# Substitutions in a minibinder against a cupin barrel protein

The target is a Cupin 2 conserved barrel domain protein from Chloroflexales, possibly a single domain of it.

Target sequence: MNIEEVLHKVQHDGPATSINSEQLNVNLLHLSQGASIPQHINDELDVLFVVIQGTCKLFVDNQTTVLRTGMAAVVPAGRVRALRCTIGPLVYLTCHRRRAPLMPKIPERN

Starting binder sequence: MLSPKEEEFLRLLRRWFTPKGYISEEGARALKERFRELGLSVKDIARVVERFAEEYEAAGRPELAEALRNKVWEVLFD

A model of the two together, with the target as the first chain:
């Protein structure tokens, strides 16, 4: 992931690039001025948000935090979140644990 | 009235969103990649999500409509 290259190339909302490993998913995302991500919950994963460029409002369970370049926040699993780009373009990084296919296999009972 | 690009994303979303309200890791990556490729906006995604959610509501499955509304934004934007 080369953040400087992404900053020079990105023009569309959404995920611009990703790095995935066995344990971590890292995403670099872009939002245009005024774009809003509606309320939702990530019920399995804590998510780190880091603002690379621009300014946003991050809403978590009725609390609002303004994040700008160099600022970070962690949104714990189970919290309602929303995001609005207030000074665009917004470029931000998210990082969370890999969504696991690691569900224990339980033998069928007869 | 979805655009052709929105219809294409809807087709992929139907493939990856299961009736259990789940999108796999593979599905999440596929949806992110296709979103980028199609050049869709957040507003375009909102229209697609509401079209699919309305189908579940019409089928008597409002719980899946709610799960869908949540899961798509979780997958694309965390």
């Amino acid at each position: 992931m080369n953040i400087e290259e992404v900053l020079h190339k990105v023009q569309h909302d959404g995920p611009a690039t990703s790095i995935n490993s066995e344990q971590l998913n890292v995403n670099l995302l872009h939002l245009s001025q005024g774009a809003s991500i509606p309320q939702h919950i990530n019920d399995e994963l804590d998510v780190l948000f880091v603002v690379i460029q621009g300014t946003c409002k991050l809403f978590v369970d009725n609390q609002t935090t303004v994040l700008r370049t160099g600022m970070a926040a962690v949104v714990p699993a189970g919290r309602v979140r929303a995001l609005r780009c207030t000074i665009g373009p917004l470029v931000y990084l998210t990082c969370h644990r890999r969504r696991a296919p690691l569900m224990p296999k339980i033998p069928e009972r007869n | 009235m979805l655009s052709p690009k929105e219809e294409e994303f809807l087709r992929l979303l139907r493939r990856w969103f299961t009736p259990k309200g789940y999108i796999s890791e593979e599905g999440a990556r596929a949806l992110k990649e296709r979103f980028r490729e199609l050049g869709l906006s957040v507003k375009d995604i909102a229209r697609v999500v509401e079209r699919f959610a309305e189908e579940y509501e019409a089928a008597g499955r409002p719980e899946l409509a709610e799960a869908l509304r949540n899961k798509v934004w979780e997958v694309l934007f965390d």

All structures and binding outcomes here are computer predictions, not measurements.

## F35M

What happens when methionine replaces the binder's F35 in helix 2?

Prediction: The candidate binds more tightly and becomes the parent sequence. Phenylalanine lies against target loop residues D13, G14 and P15, while methionine keeps only D13 and G14. A flexible chain may fit this loop more comfortably than a ring.

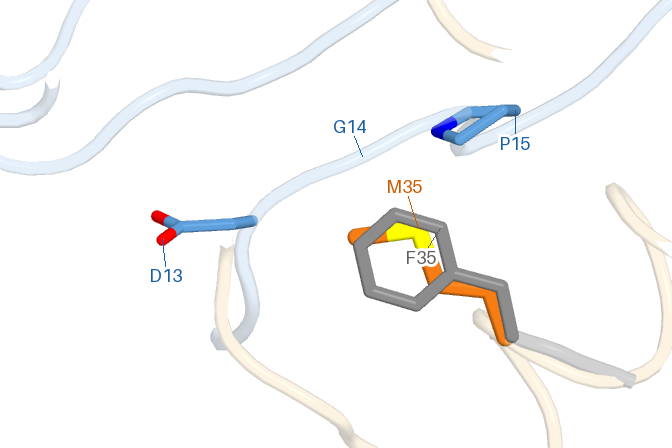
F35M beside target D13, G14 and P15, with the old side chain gray, the new one orange and target residues blue. Throughout, dashed lines are the polar contacts of just the one model drawn; a bond that most other predictions lack is treated as absent in the text.

## K20L

Does leucine at binder loop position 20 make a difference?

Prediction: Binding is about the same, and K20 stays. Lysine only grazes target I106, and leucine finds no lasting partner.

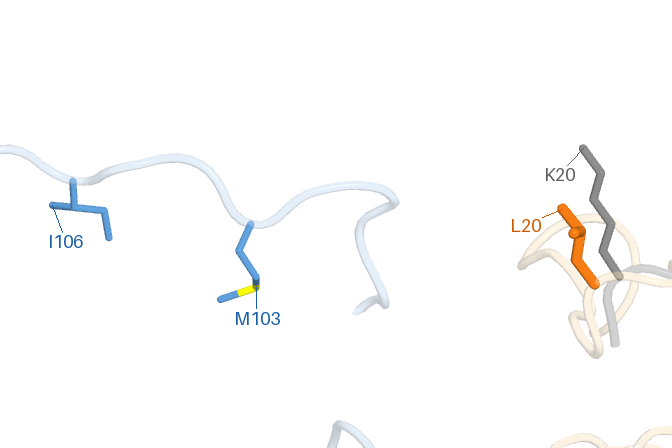
K20L with target M103 and I106.

## R36F

How does a ring fare in place of the binder's R36?

Prediction: The modelled interface is no better or worse, so R36 remains. Phenylalanine keeps arginine's contact with target A16 and adds H12, to no evident benefit.

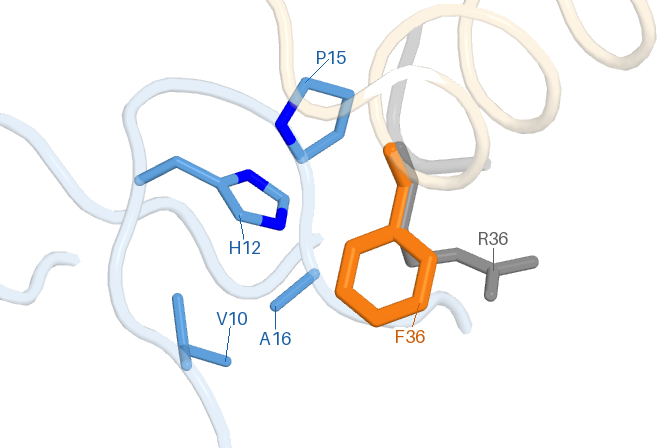
R36F with target V10, H12, P15 and A16.

## G39V

What if the binder's loop residue G39 acquires a side chain?

Prediction: Little changes, and glycine stays. Valine rests against target H12, which glycine hardly reaches, but this contact appears to matter little.

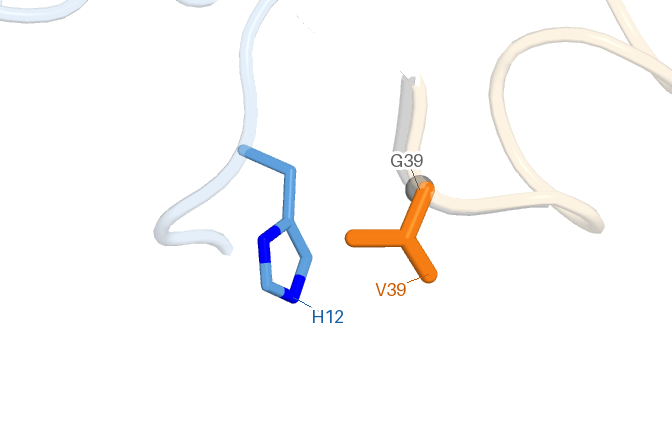
G39V beside target H12.

## E25D

What does shortening the binder's E25 in helix 2 do?

Prediction: Binding holds level, and the parent sequence keeps E25. Glutamate only brushes target N25, R98 and R99 here. Aspartate forms a salt bridge with R98, but the binder's K32 now sits near the like-charged target R99, perhaps offsetting it.

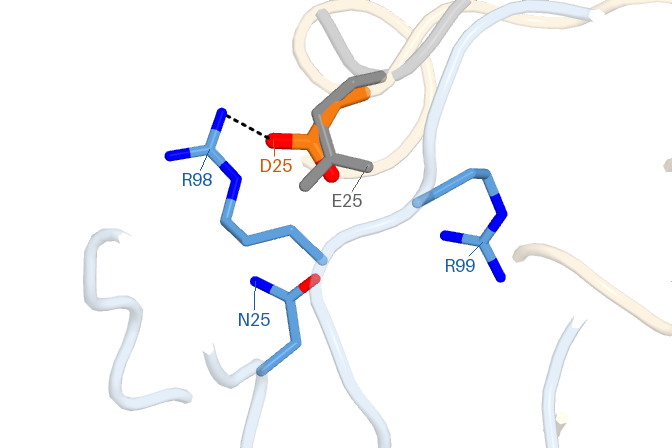
E25D with target N25, R98 and R99.

## M35L

How does leucine compare with methionine at binder position 35?

Prediction: The two bind about equally, and M35 stays. Leucine gives up target D13 and G14 and just skims P15. Possibly in compensation, binder R36 gains contact with target P15, and binder V42 with target A35.

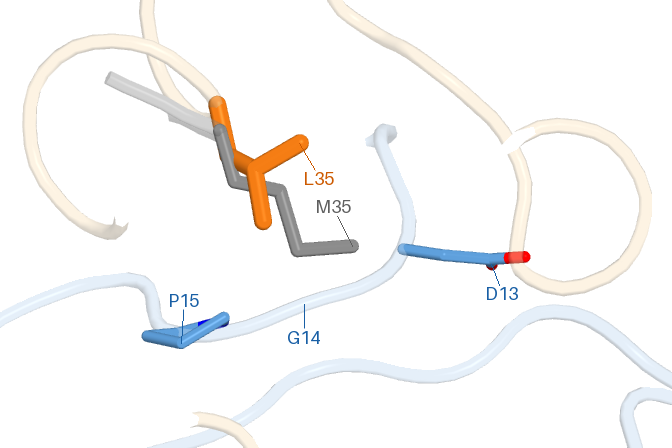
M35L with target D13, G14 and P15.

## N70A

What follows from trimming the binder's N70 in helix 4 to alanine?

Prediction: The modelled interface deteriorates, so N70 is retained. Asparagine sits against target H40 and I41 and hydrogen-bonds to the I41 backbone. Alanine cannot make that side-chain bond and scarcely reaches H40.

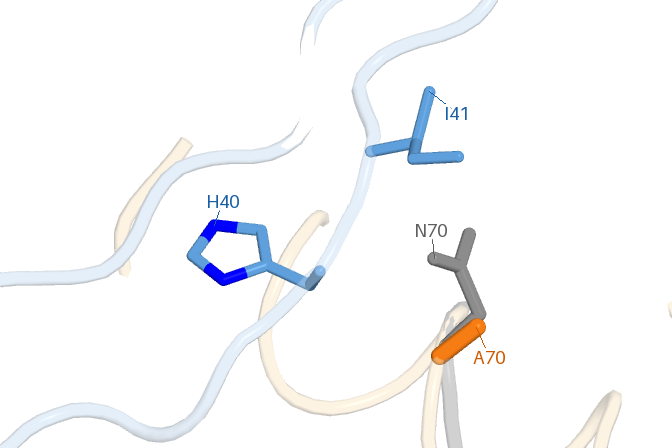
N70A with target H40 and I41.

## F77I

How does isoleucine serve in place of the binder's F77 in helix 4?

Prediction: This candidate binds more weakly and is dropped. Phenylalanine contacts target G14 and the hydrophobic strand residues L29, L31 and I37, whereas isoleucine reaches only I37, probably underfilling the site. Binder N70 also loses target H40, and binder E74 ends up near the target's acidic D43 and E44.

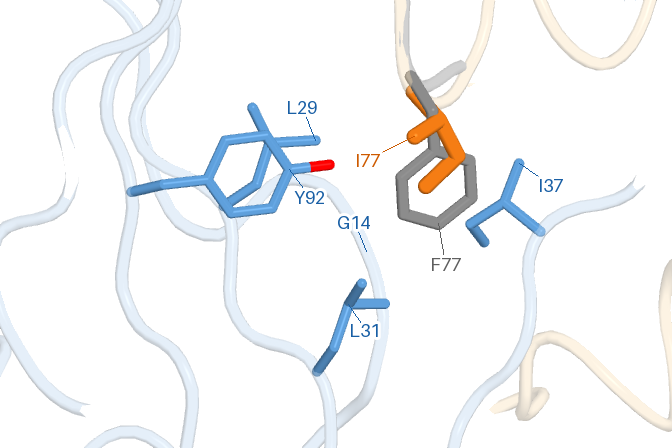
F77I with target G14, L29, L31, I37 and Y92.

## R36Q

What about glutamine at binder position 36?

Prediction: There is no appreciable change, and R36 stays. Glutamine preserves the contact with target A16 and adds a hydrogen bond to its backbone. Charged, aromatic and neutral polar side chains all seem acceptable here.

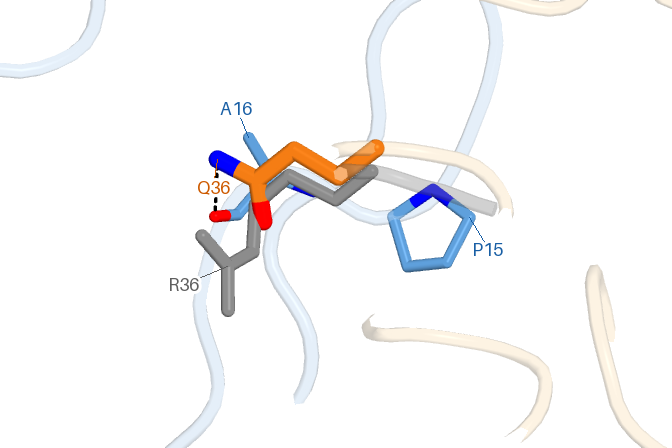
R36Q with target P15 and A16.

## Y22R

What does arginine do in place of the binder's loop residue Y22?

Prediction: The modelled interface improves, and R22 joins M35 in the parent sequence. Tyrosine leans on target M103, arginine on L102. Binder S24 also meets L102, and binder E25 forms a salt bridge with target R99, although binder K32 is now near that positive charge. The gain may come from this wider rearrangement.

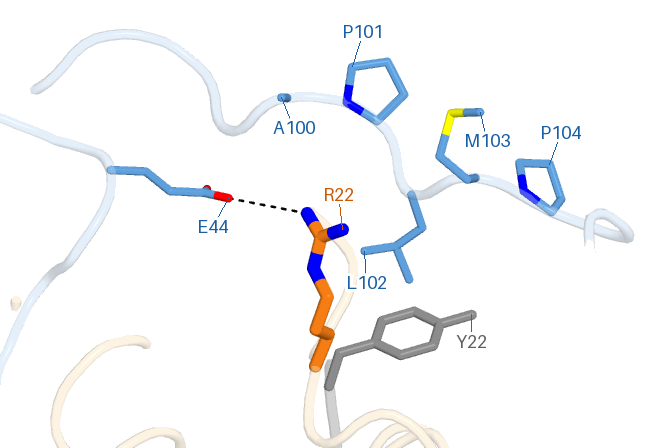
Y22R with target E44 and A100 through P104.

## K32F

The binder's K32 lies close to target R99, so how does uncharged phenylalanine compare?

Prediction: Binding weakens, and K32 is kept. Lysine touches target P15 and hydrogen-bonds to N27. The ring contacts both, plus S18 and L29, but cannot make that bond. Binder M35 also shifts from target D13 toward P15, and binder D78 loses its salt bridge to R99. These losses apparently outweigh the broader contact.

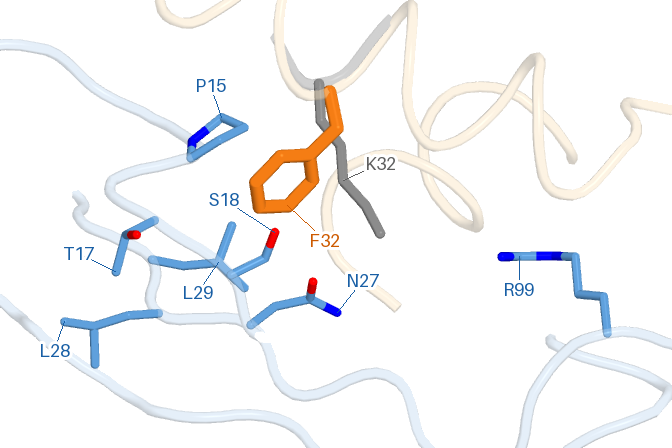
K32F with target residues including P15, S18, N27, L29 and R99.

## F77K

What happens with lysine at binder position 77?

Prediction: The candidate binds far more weakly and is discarded. It has no reliable modelled placement on the target, so its contacts cannot be read. A plausible cause is the cost of burying a charge where phenylalanine meets target L29, L31 and I37.

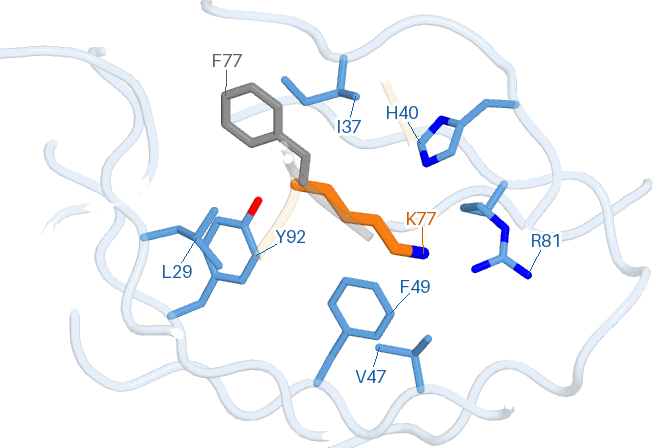
F77K laid onto the parent sequence's pose, with target residues including L29, I37, F49, R81 and Y92.

## D78N

What if the binder's last residue, D78, becomes asparagine?

Prediction: Binding is essentially unchanged, and D78 remains. Asparagine loses the salt bridge to target R99 and the hydrogen bond to N27. It keeps hydrogen bonds to T94 and H96, a backbone bond with R81, and contact with V47. The side-chain charge therefore seems dispensable.

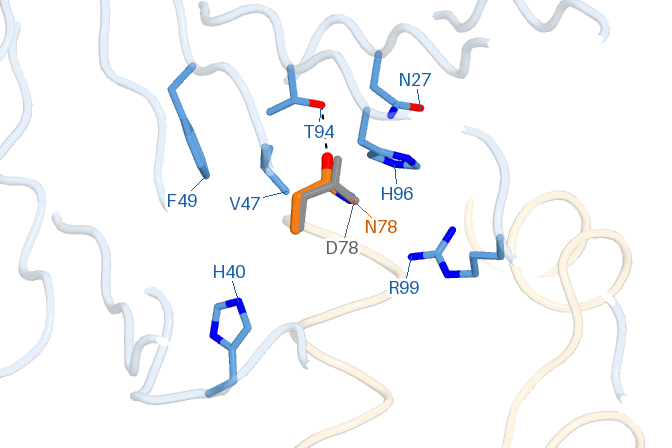
D78N with target residues including N27, V47, T94, H96 and R99.

## N70I

How does isoleucine fare at binder position 70?

Prediction: The result is weaker binding, so N70 stays. Isoleucine still rests on target H40 and I41 but lacks the hydrogen bond to the I41 backbone. Alanine lacks it too, suggesting that this bond is what makes asparagine valuable.

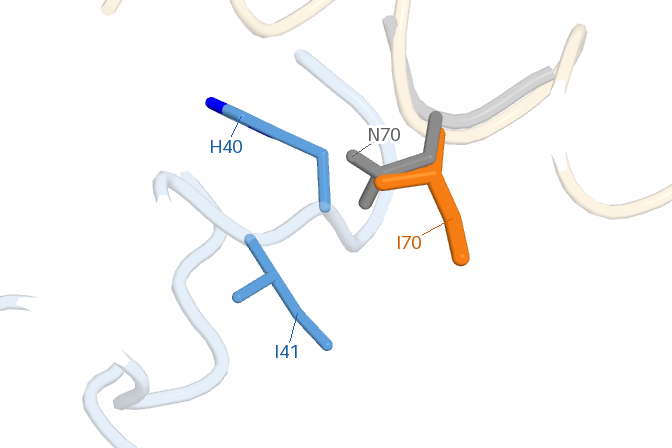
N70I with target H40 and I41.

## E74T

What comes of exchanging the binder's E74 in helix 4 for threonine?

Prediction: The candidate binds more tightly, and T74 enters the parent sequence. Glutamate's salt bridge and backbone hydrogen bond with target R99 disappear, while threonine keeps the N42 contact and hydrogen-bonds to the I41 backbone.

Nearby, binder K71 gains a salt bridge with target D43, and binder F77 a backbone hydrogen bond to target Y92. Binder D78 trades bonds with target N27 and R81 for one with H40, while binder N70 loses H40. A small, neutral side chain may suit this partly acidic loop better.

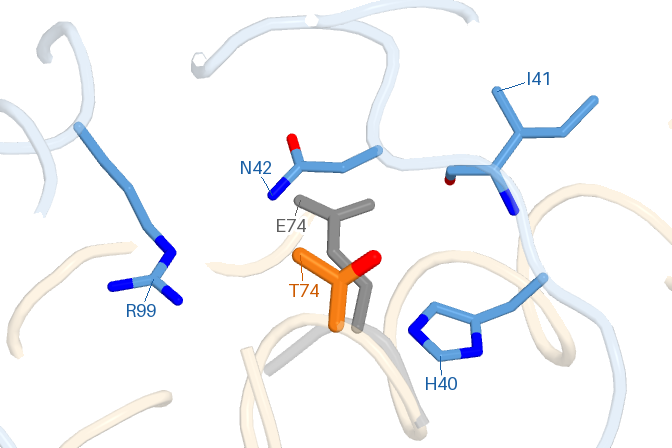
E74T with target H40, I41, N42 and R99.

## F77Y

What does adding a hydroxyl to the binder's F77 do?

Prediction: The modelled interface deteriorates, and F77 is retained. Tyrosine keeps the ring's contacts, leans on target Y92 and hydrogen-bonds to the backbones of G14 and H30. Binder D78 swaps bonds with target H40 and N42 for N27 and R81, and binder R36 moves from target A16 to P15. The contacts do not clearly explain the loss, though burying a hydroxyl may be costly.

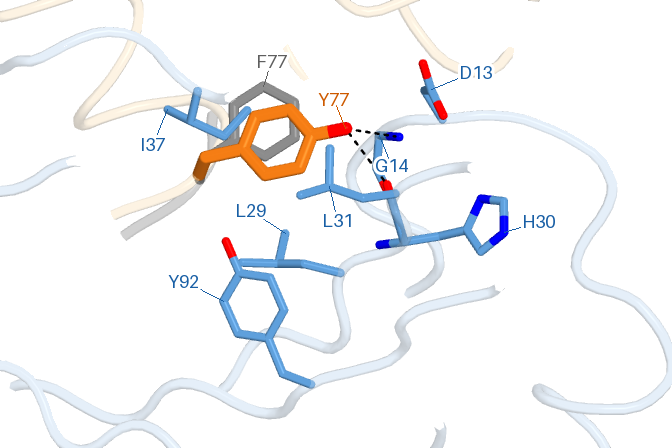
F77Y with target residues including G14, L29, H30, L31, I37 and Y92.

## What this target wants from a binder

The best design carries F35M, Y22R and E74T and is predicted to bind far more tightly than the start, with a confidently modelled interface.

Final binder sequence: MLSPKEEEFLRLLRRWFTPKGRISEEGARALKERMRELGLSVKDIARVVERFAEEYEAAGRPELAEALRNKVWTVLFD

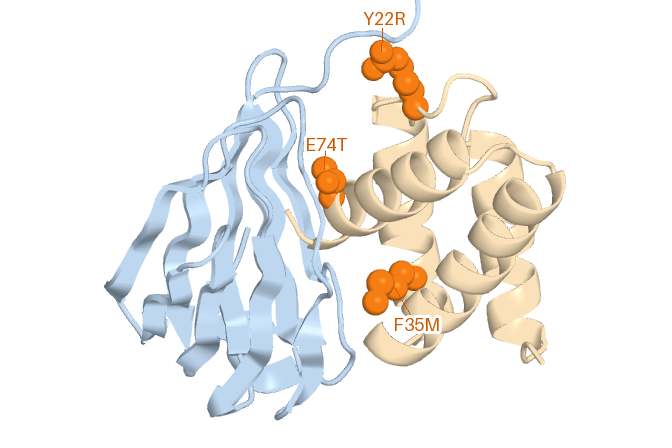
The final complex, with the target pale blue, the binder pale orange and side chains that differ from the start as orange spheres.

The predictions favor phenylalanine at binder position 77, against target G14, L29, L31 and I37. They also favor hydrogen bonds from binder N70 and T74 to the target's I41 backbone, and from binder K32 to target N27. Methionine or leucine suits binder position 35, and arginine suits position 22 beside target L102.

Binder D78 makes polar contacts but tolerates asparagine. Binder W73 and V42 both rest on target I37, though neither is tested. Binder positions 20, 25, 36 and 39 are indifferent to the substitutions tried, even those that add contacts.

The predictions argue against a smaller, hydroxyl-bearing or especially a charged side chain at binder position 77, and against trading the hydrogen bonds of N70 or K32 for nonpolar contact.